# Side-chain swaps in a nanobody against UPF0738 protein AZI98_06620

The target is UPF0738 protein AZI98_06620, from Bacillaceae.

Target sequence: MKKRIKVLAVSKTEGKLLLETEHVHDAGNLAAKGQMLVDSDQFSFIYILDNGEDFFYIDLSSDIWPHLKEAKNEELPVYAKVGEKEILLTQFHEELEFLLENIKGNANYGEEMEKMVESVFY

Starting nanobody, numbered sequentially along the chain: EVQLVESGGGLVQPGRSLTLSCAASGFDIEYNVMGWYRQAPGKQRELVAAILGGSINYADSVKGRFTISRDNAKNSIYLQMNSLRPEDTALYYCARLLGLFKSGTALYWGQGTQVTVSS

Predicted structure:
């Protein structure tokens, strides 16, 4: 997958969860598209950004999932800092909840993905 | 109302080519993982090819022979099948997926189009 963006740090500040990402060339035009996907091979969720020409993918790897659960429980908006810009990840909790419900009890995602989701989010 | 309508299946001889089409309505394919699955008699459905943005994934069994493409303006995806073999005989489904390529369950399916590769 091209243009996959790693989350380097997570912080909770000013009533939001902030995902600090690795360096991205041309971050100025990126917009959140309210769409999240599963990557069961890498045990992550993927959030789609679009700059009008290409998709960029925020990689929500399993090591940050406890922070995502906390933000959901506290109803915190989730932002990604990409370059100098902070982008609100629209539909974040709705999309995550939908994916979690789809994974639970679903062998198509693989046994380990299912177990990891259950151990962290349930 | 999400609909996925496959077409282009048929009976072809081994070594020939066939193009499948899938027209989507009720959502934009641009921001979604779209794919082709197939189900041979007595077998489970398997992912054949998937596309998201500029990223494409193929099953090992079809690499080099099949090509997935899309046309966002027509809200459609295609599967070009070259060098067809008898083992490619299957009901082919267009699908919208929740996961990246190998991940997850398709959210929506079409009705399928039959491809039969035989003398």
């Amino acid at each position: 997958m091209k243009k996959r963006i790693k989350v380097l740090a997570v912080s909770k500040t000013e009533g939001k969860l902030l995902l600090e990402t690795e360096h991205v060339h041309d971050a100025g035009n990126l917009a959140a598209k309210g769409q999240m996907l599963v990557d069961s091979d890498q045990f992550s969720f993927i959030y789609i950004l679009d700059n009008g020409e290409d998709f960029f993918y925020i990689d929500l790897s399993s090591d940050i999932w406890p922070h995502l659960k906390e933000a959901k429980n506290e109803e915190l908006p989730v932002y990604a800092k990409v370059g100098e810009k902070e982008i609100l990840l629209t539909q974040f909790h709705e999309e995550l909840e939908f994916l979690l419900e789809n994974i639970k009890g679903n062998a198509n995602y693989g046994e380990e993905m299912e177990k990891m989701v259950e151990s962290v989010f349930y | 109302e999400v609909q996925l309508v496959e077409s282009g299946g048929g009976l072809v001889q081994p070594g020939r080519s066939l193009t499948l089409s899938c027209a989507a309505s009720g959502f934009d394919i641009e921001y979604n993982v779209m794919g082709w699955y197939r189900q041979a008699p007595g077998k489970q459905r398997e992912l054949v090819a998937a596309i998201l943005g500029g990223s494409i994934n193929y099953a090992d069994s079809v690499k080099g022979r099949f090509t997935i493409s899309r046309d966002n303006a027509k809200n459609s995806i295609y599967l070009q099948m070259n060098s067809l073999r008898p083992e490619d005989t299957a009901l082919y489904y267009c699908a919208r997926l929740l996961g990246l390529f190998k991940s997850g369950t398709a959210l929506y399916w079409g009705q399928g189009t039959q491809v039969t590769v035989s003398s």

None of these binders has been made or assayed, so every structure and binding effect is a computed prediction.

## 1. Asparagine in place of Tyr31

The binder's Tyr31, in CDR1, lies against target Lys33, Asp50 and Phe55 and hydrogen-bonds to Asp50. With asparagine there, predicted binding is weaker than for the starting nanobody. The variant cannot be placed reliably on the target. Asparagine can form hydrogen bonds, but is probably too short to cover the same surface.

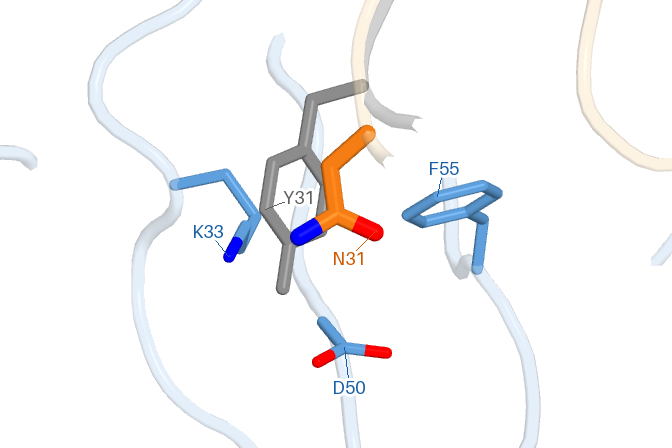
Asparagine (new, orange) in place of Tyr31 (old, gray), with target Lys33, Asp50 and Phe55 (blue). Throughout, dashed lines are the polar contacts of just the one model drawn; some don't hold up in repeat predictions, and the text doesn't count them.

## 2. Glycine in place of Glu30

Glu30, also in CDR1, holds its negative charge near that of target Asp50. The glycine design is predicted to bind more weakly than the start, and its position is uncertain. Any relief from charge repulsion may be outweighed by the flexibility glycine adds to the loop.

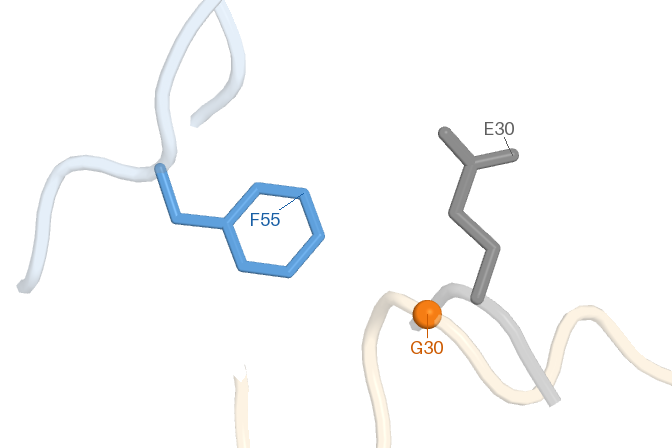
Glycine in place of Glu30, with target Phe55.

## 3. Serine in place of Tyr31

Serine keeps a hydroxyl but drops the ring that meets target Lys33, Asp50 and Phe55. Predicted binding is weaker than at the start, with no dependable model of the complex. A hydroxyl so near the backbone is unlikely to reach as far as tyrosine's.

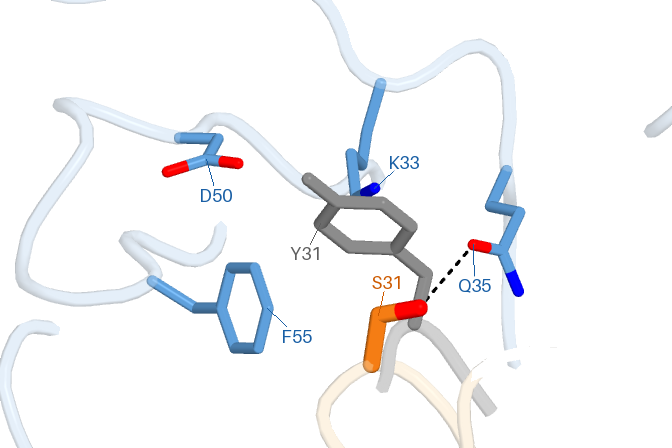
Serine in place of Tyr31, with target Lys33, Gln35, Asp50 and Phe55.

## 4. Tryptophan in place of Tyr31

This swap offers the same target patch a larger ring system, without tyrosine's hydroxyl. The design is predicted to bind more weakly than the start, and its contacts are unresolved. Aromatic character alone seems insufficient, so tyrosine stays.

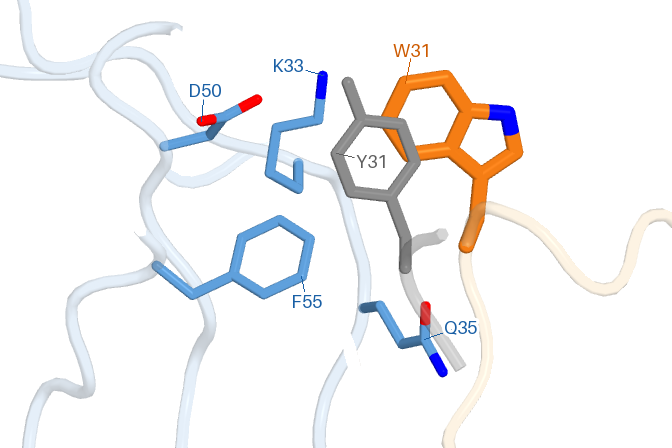
Tryptophan in place of Tyr31, with target Lys33, Gln35, Asp50 and Phe55.

## 5. Aspartate in place of Ser55

Ser55, in CDR2, only grazes target Met1 and Lys2. With aspartate, the nanobody is predicted to bind more tightly, making this the best design so far. Asp55 hydrogen-bonds to Tyr57 on a target strand, while binder Ser103 loses its bonds to target Ser40. A carboxylate is a good acceptor for a tyrosine hydroxyl, which probably outweighs that loss.

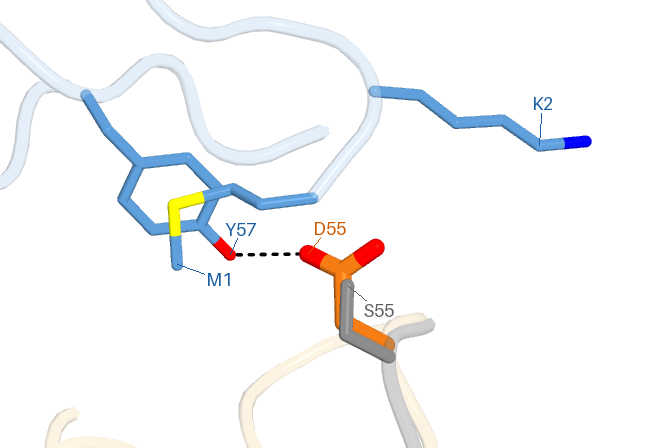
Aspartate in place of Ser55, with target Met1, Lys2 and Tyr57.

## 6. Tryptophan in place of Leu98

Leu98, in CDR3, pairs its backbone with that of target Val38 and nestles against the target's helical Phe98, Leu99 and Asn102. Predicted binding with tryptophan is weaker than for the best design so far. The ring keeps those helical contacts and adds target Tyr109, but the backbone hydrogen bond disappears. Its bulk may push the loop off the target strand.

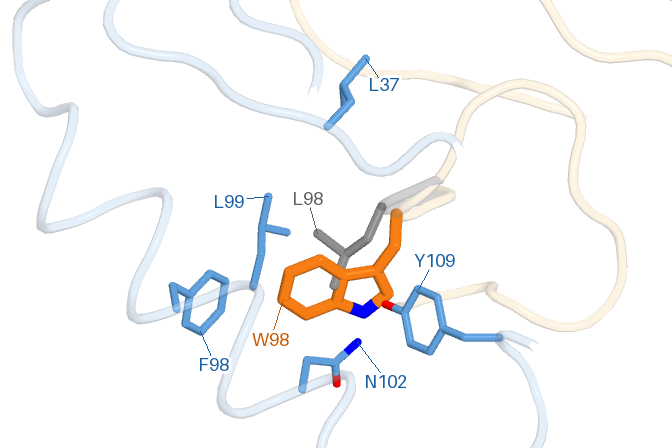
Tryptophan in place of Leu98, with target Leu37, Phe98, Leu99, Asn102 and Tyr109.

## 7. Lysine in place of Gly99

Gly99, in CDR3, makes only light contact with target Val38. The lysine design is predicted to bind more weakly. It gains a hydrogen bond to target Ser40, so the contacts alone do not explain this. Both neighboring binder residues bond to the backbone of Val38, a geometry that may suit glycine best.

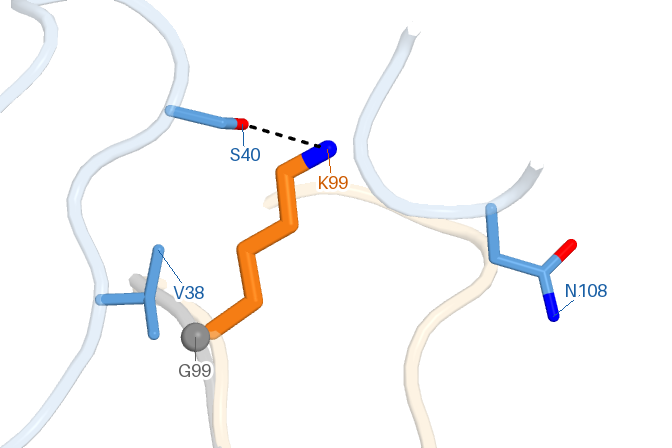
Lysine in place of Gly99, with target Val38, Ser40 and Asn108.

## 8. Alanine in place of Gly104

Further along CDR3, Gly104 brushes target Asn108. Alanine leaves predicted binding about the same and is not kept. It finds no lasting partner, although binder Ser103 regains a hydrogen bond to target Ser40. The added methyl group apparently contributes little.

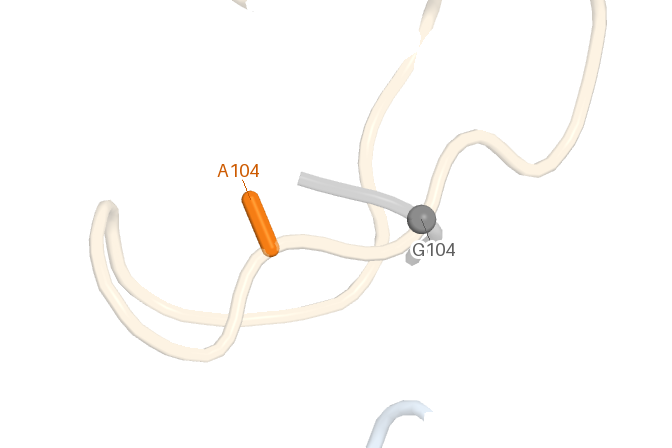
Alanine in place of Gly104, with the earlier binder superimposed on the new pose and no target residue near enough to draw.

## 9. Tryptophan in place of Asp55

Here a bulky aromatic replaces the CDR2 carboxylate that bonds to target Tyr57. Predicted binding is much weaker, and no trustworthy arrangement emerges. Loss of the acceptor, perhaps compounded by crowding, is a plausible cause.

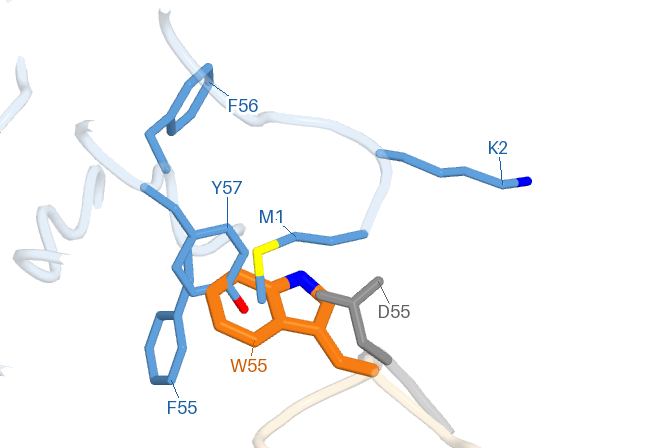
Tryptophan in place of Asp55, overlaid on the earlier design's pose, with target Met1, Lys2, Phe55, Phe56 and Tyr57.

## 10. Proline in place of Leu98

The binder's Leu98 links target Val38, through its backbone, with target Phe98, Leu99 and Asn102. With proline, the nanobody is predicted to bind more weakly. Pro98 keeps the backbone bond but now rests on target Val38 and Tyr109. Binder Leu107 picks up target Asn102, while binder Leu100 loses its own backbone bond to Val38. Proline's compact, rigid ring probably sacrifices leucine's reach and distorts the pairing.

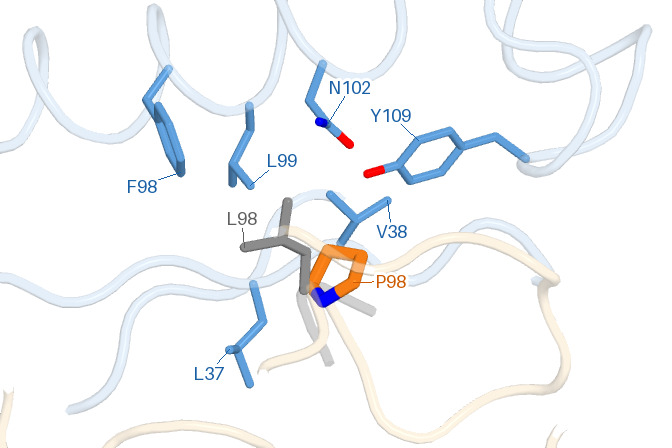
Proline in place of Leu98, with target Val38, Phe98, Leu99, Asn102 and Tyr109.

## 11. Valine in place of Lys102

Lys102, in CDR3, lies along target Ser40 and Tyr109, hydrogen-bonding to the serine and to the tyrosine's backbone. Predicted binding is essentially unchanged with valine, so lysine stays. Val102 merely skims target Ser40 and Asn108. The lysine's bonds may be worth little more than the contacts with water they replace.

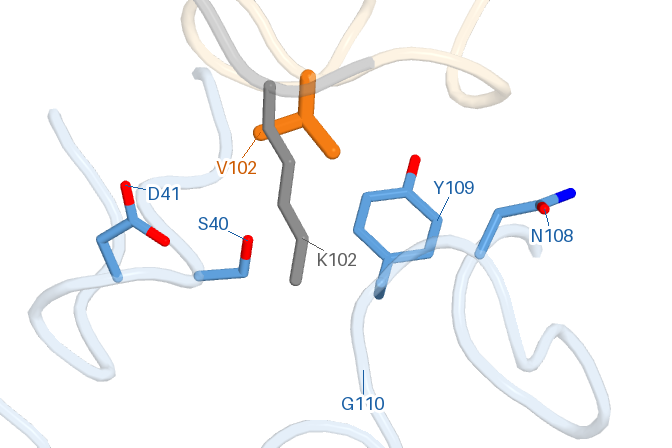
Valine in place of Lys102, with target Ser40, Asp41, Asn108 and Tyr109.

## 12. Leucine in place of Asn32

Asn32, in CDR1, scarcely reaches Gln35 in a target loop. Predicted binding is stronger with leucine, which joins Asp55 in the best design so far. Leu32 settles against Gln35, and binder Tyr31 gains contact with target Ile48. Leucine likely fits the glutamine's methylene groups and helps seat the neighboring ring.

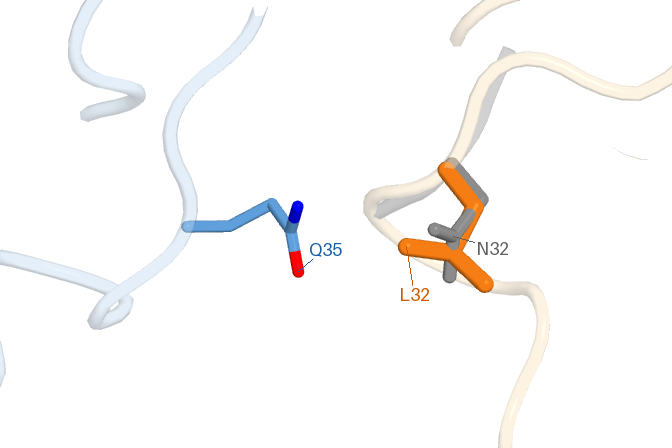
Leucine in place of Asn32, with target Gln35.

## 13. Phenylalanine in place of Leu52

Leu52, in CDR2, sits on the target's strand residues Leu37, Phe55 and Tyr57. The phenylalanine design is predicted to bind much more weakly. The ring keeps these partners and adds target Ile48, but binder Asp55 loses its bond to Tyr57 and binder Tyr31 leaves target Gln35. The extra volume seems to displace useful neighbors.

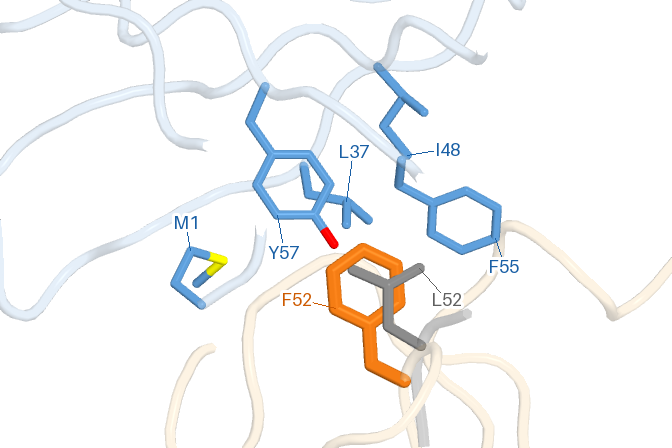
Phenylalanine in place of Leu52, with target Leu37, Ile48, Phe55 and Tyr57.

## 14. Glycine in place of Asp55

This swap removes the CDR2 side chain that hydrogen-bonds to target Tyr57. Predicted binding becomes far weaker, and the binder's placement is unclear. Since glycine cannot crowd anything, the result points to the value of aspartate itself, though a looser loop may contribute.

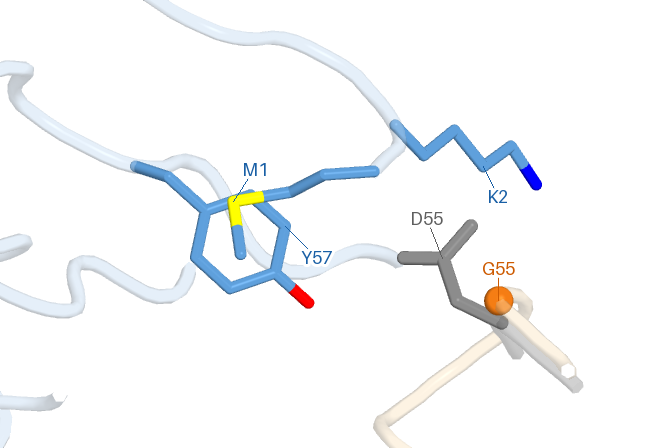
Glycine in place of Asp55, with target Met1, Lys2 and Tyr57.

## 15. Tyrosine in place of Asn57

The binder's Asn57, in CDR2, has no consistent target contact. With tyrosine, the design is predicted to bind more tightly, and the swap is carried forward with Leu32 and Asp55. The new side chain has no steady partner either. Target Leu37 now meets binder Leu100 instead of binder Val33 and Leu52. The effect may be indirect, but the contacts give no clear reason.

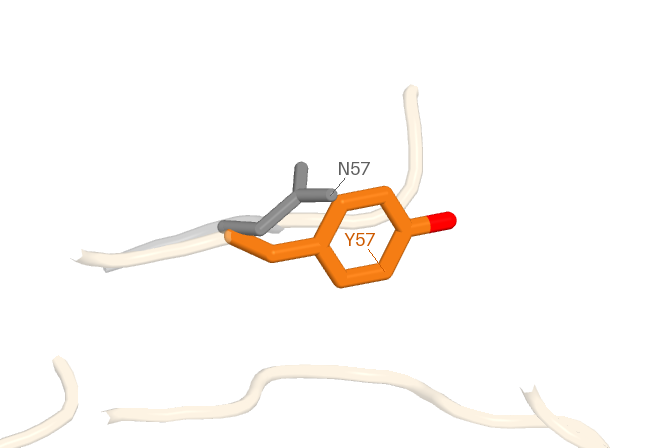
Tyrosine in place of Asn57, with no target residue near enough to draw.

## 16. Tryptophan in place of Leu52

In the best design so far, Leu52 rests against target Phe55 and Tyr57. Tryptophan makes predicted binding much weaker. It touches target Lys2, Leu37 and Tyr57 and forms a backbone hydrogen bond with Lys2, but the binder shifts. Binder Glu30 and Val33 meet target Phe55 and Leu37, respectively, while binder Tyr31 abandons target Asp50 to bond with Gln35. As with phenylalanine, a larger residue appears to cost more than its new contacts return.

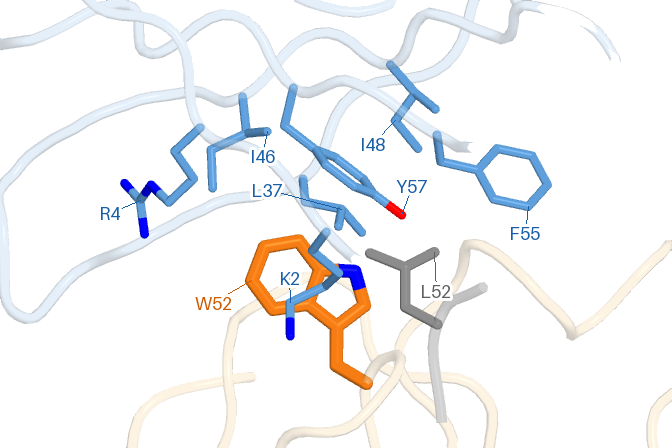
Tryptophan in place of Leu52, with target Lys2, Leu37, Phe55 and Tyr57 among the residues drawn.

## 17. Proline in place of Gly99

Gly99, just touching target Val38, gives way to the most constrained amino acid. The design is predicted to bind far more weakly, and its contacts cannot be assigned with confidence. Proline may prevent the backbone shape that CDR3 needs beside the target strand.

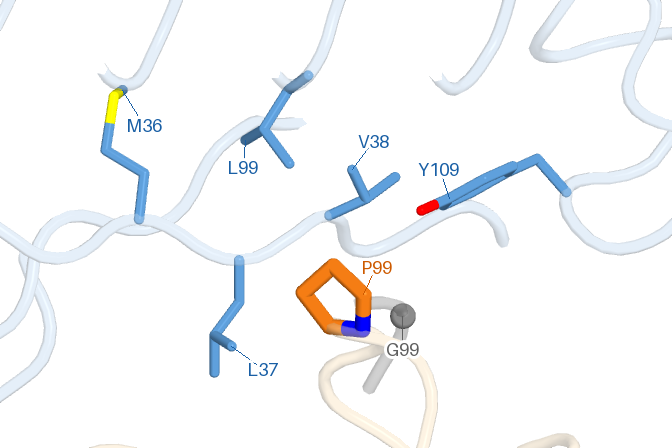
Proline in place of Gly99, with target Met36, Leu37, Val38, Leu99 and Tyr109.

## 18. Tyrosine in place of Gly99

The same glycine, at the edge of target Val38, now becomes a large aromatic. Predicted binding is much weaker. Tyr99 lies against target Val38 and Tyr109 and bonds to the backbone of target Asn108. Binder Thr105 also bonds to Asn108, and binder Val33 regains target Leu37. However, binder Leu100 loses its hold on target Met1, Leu37 and Asp39. Together with lysine and proline, this suggests that side chains here disturb the loop's fit.

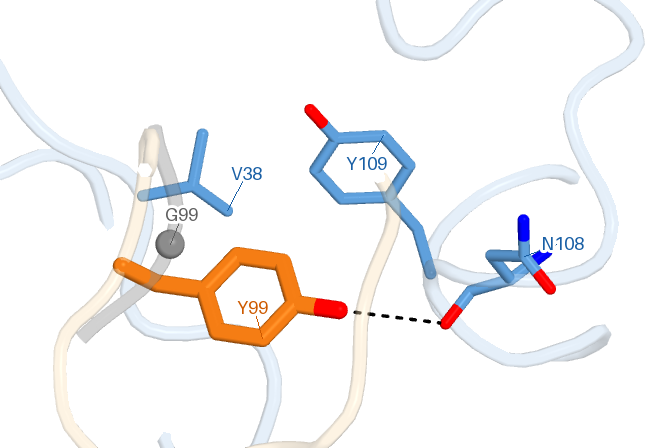
Tyrosine in place of Gly99, with target Val38, Asn108 and Tyr109.

## What this target wants from a binder

Design 15 is the best overall, with leucine in place of Asn32, aspartate in place of Ser55 and tyrosine in place of Asn57. It is predicted to bind much more tightly than the start, and its interface is modelled with confidence.

Final sequence: EVQLVESGGGLVQPGRSLTLSCAASGFDIEYLVMGWYRQAPGKQRELVAAILGGDIYYADSVKGRFTISRDNAKNSIYLQMNSLRPEDTALYYCARLLGLFKSGTALYWGQGTQVTVSS

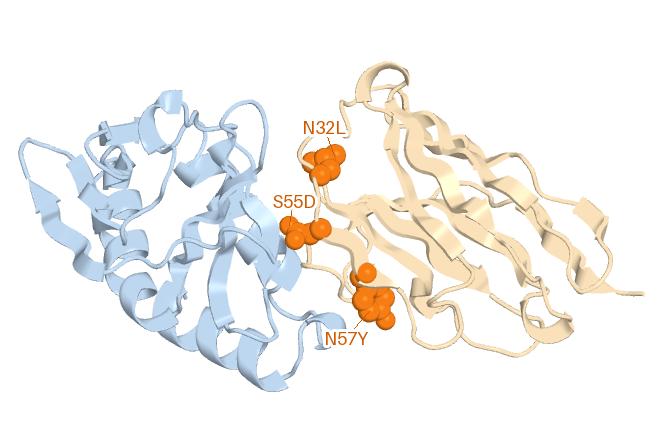
The final complex, with the target pale blue, the binder pale orange and the side chains that differ from the start as orange spheres.

In CDR1, the predictions favor tyrosine at 31, which spans target Lys33, Gln35, Ile48 and Phe55 and bonds to Asp50, and leucine at 32 against Gln35. Binder Glu30 is preferred to glycine despite the nearby like charge.

In CDR2, they favor a medium-sized hydrophobic leucine at 52, on target Phe55 and Tyr57, and aspartate at 55, bonding to target Tyr57 and the backbone of Lys2. Tyrosine at binder position 57 helps for reasons that remain unclear.

In CDR3, they favor leucines at 98 and 100 with glycine between, pairing with the backbone of target Val38. Leu98 covers target Phe98, Leu99 and Asn102, and Leu100 covers target Met1, Leu37 and Asp39. Binder positions 102 and 104 appear more tolerant.

The predictions disfavor large aromatics at binder positions 52, 55, 98 and 99, proline at 98 or 99, and glycine at 55. New contacts tend not to help when they displace the hydrogen bonds and packing already in place.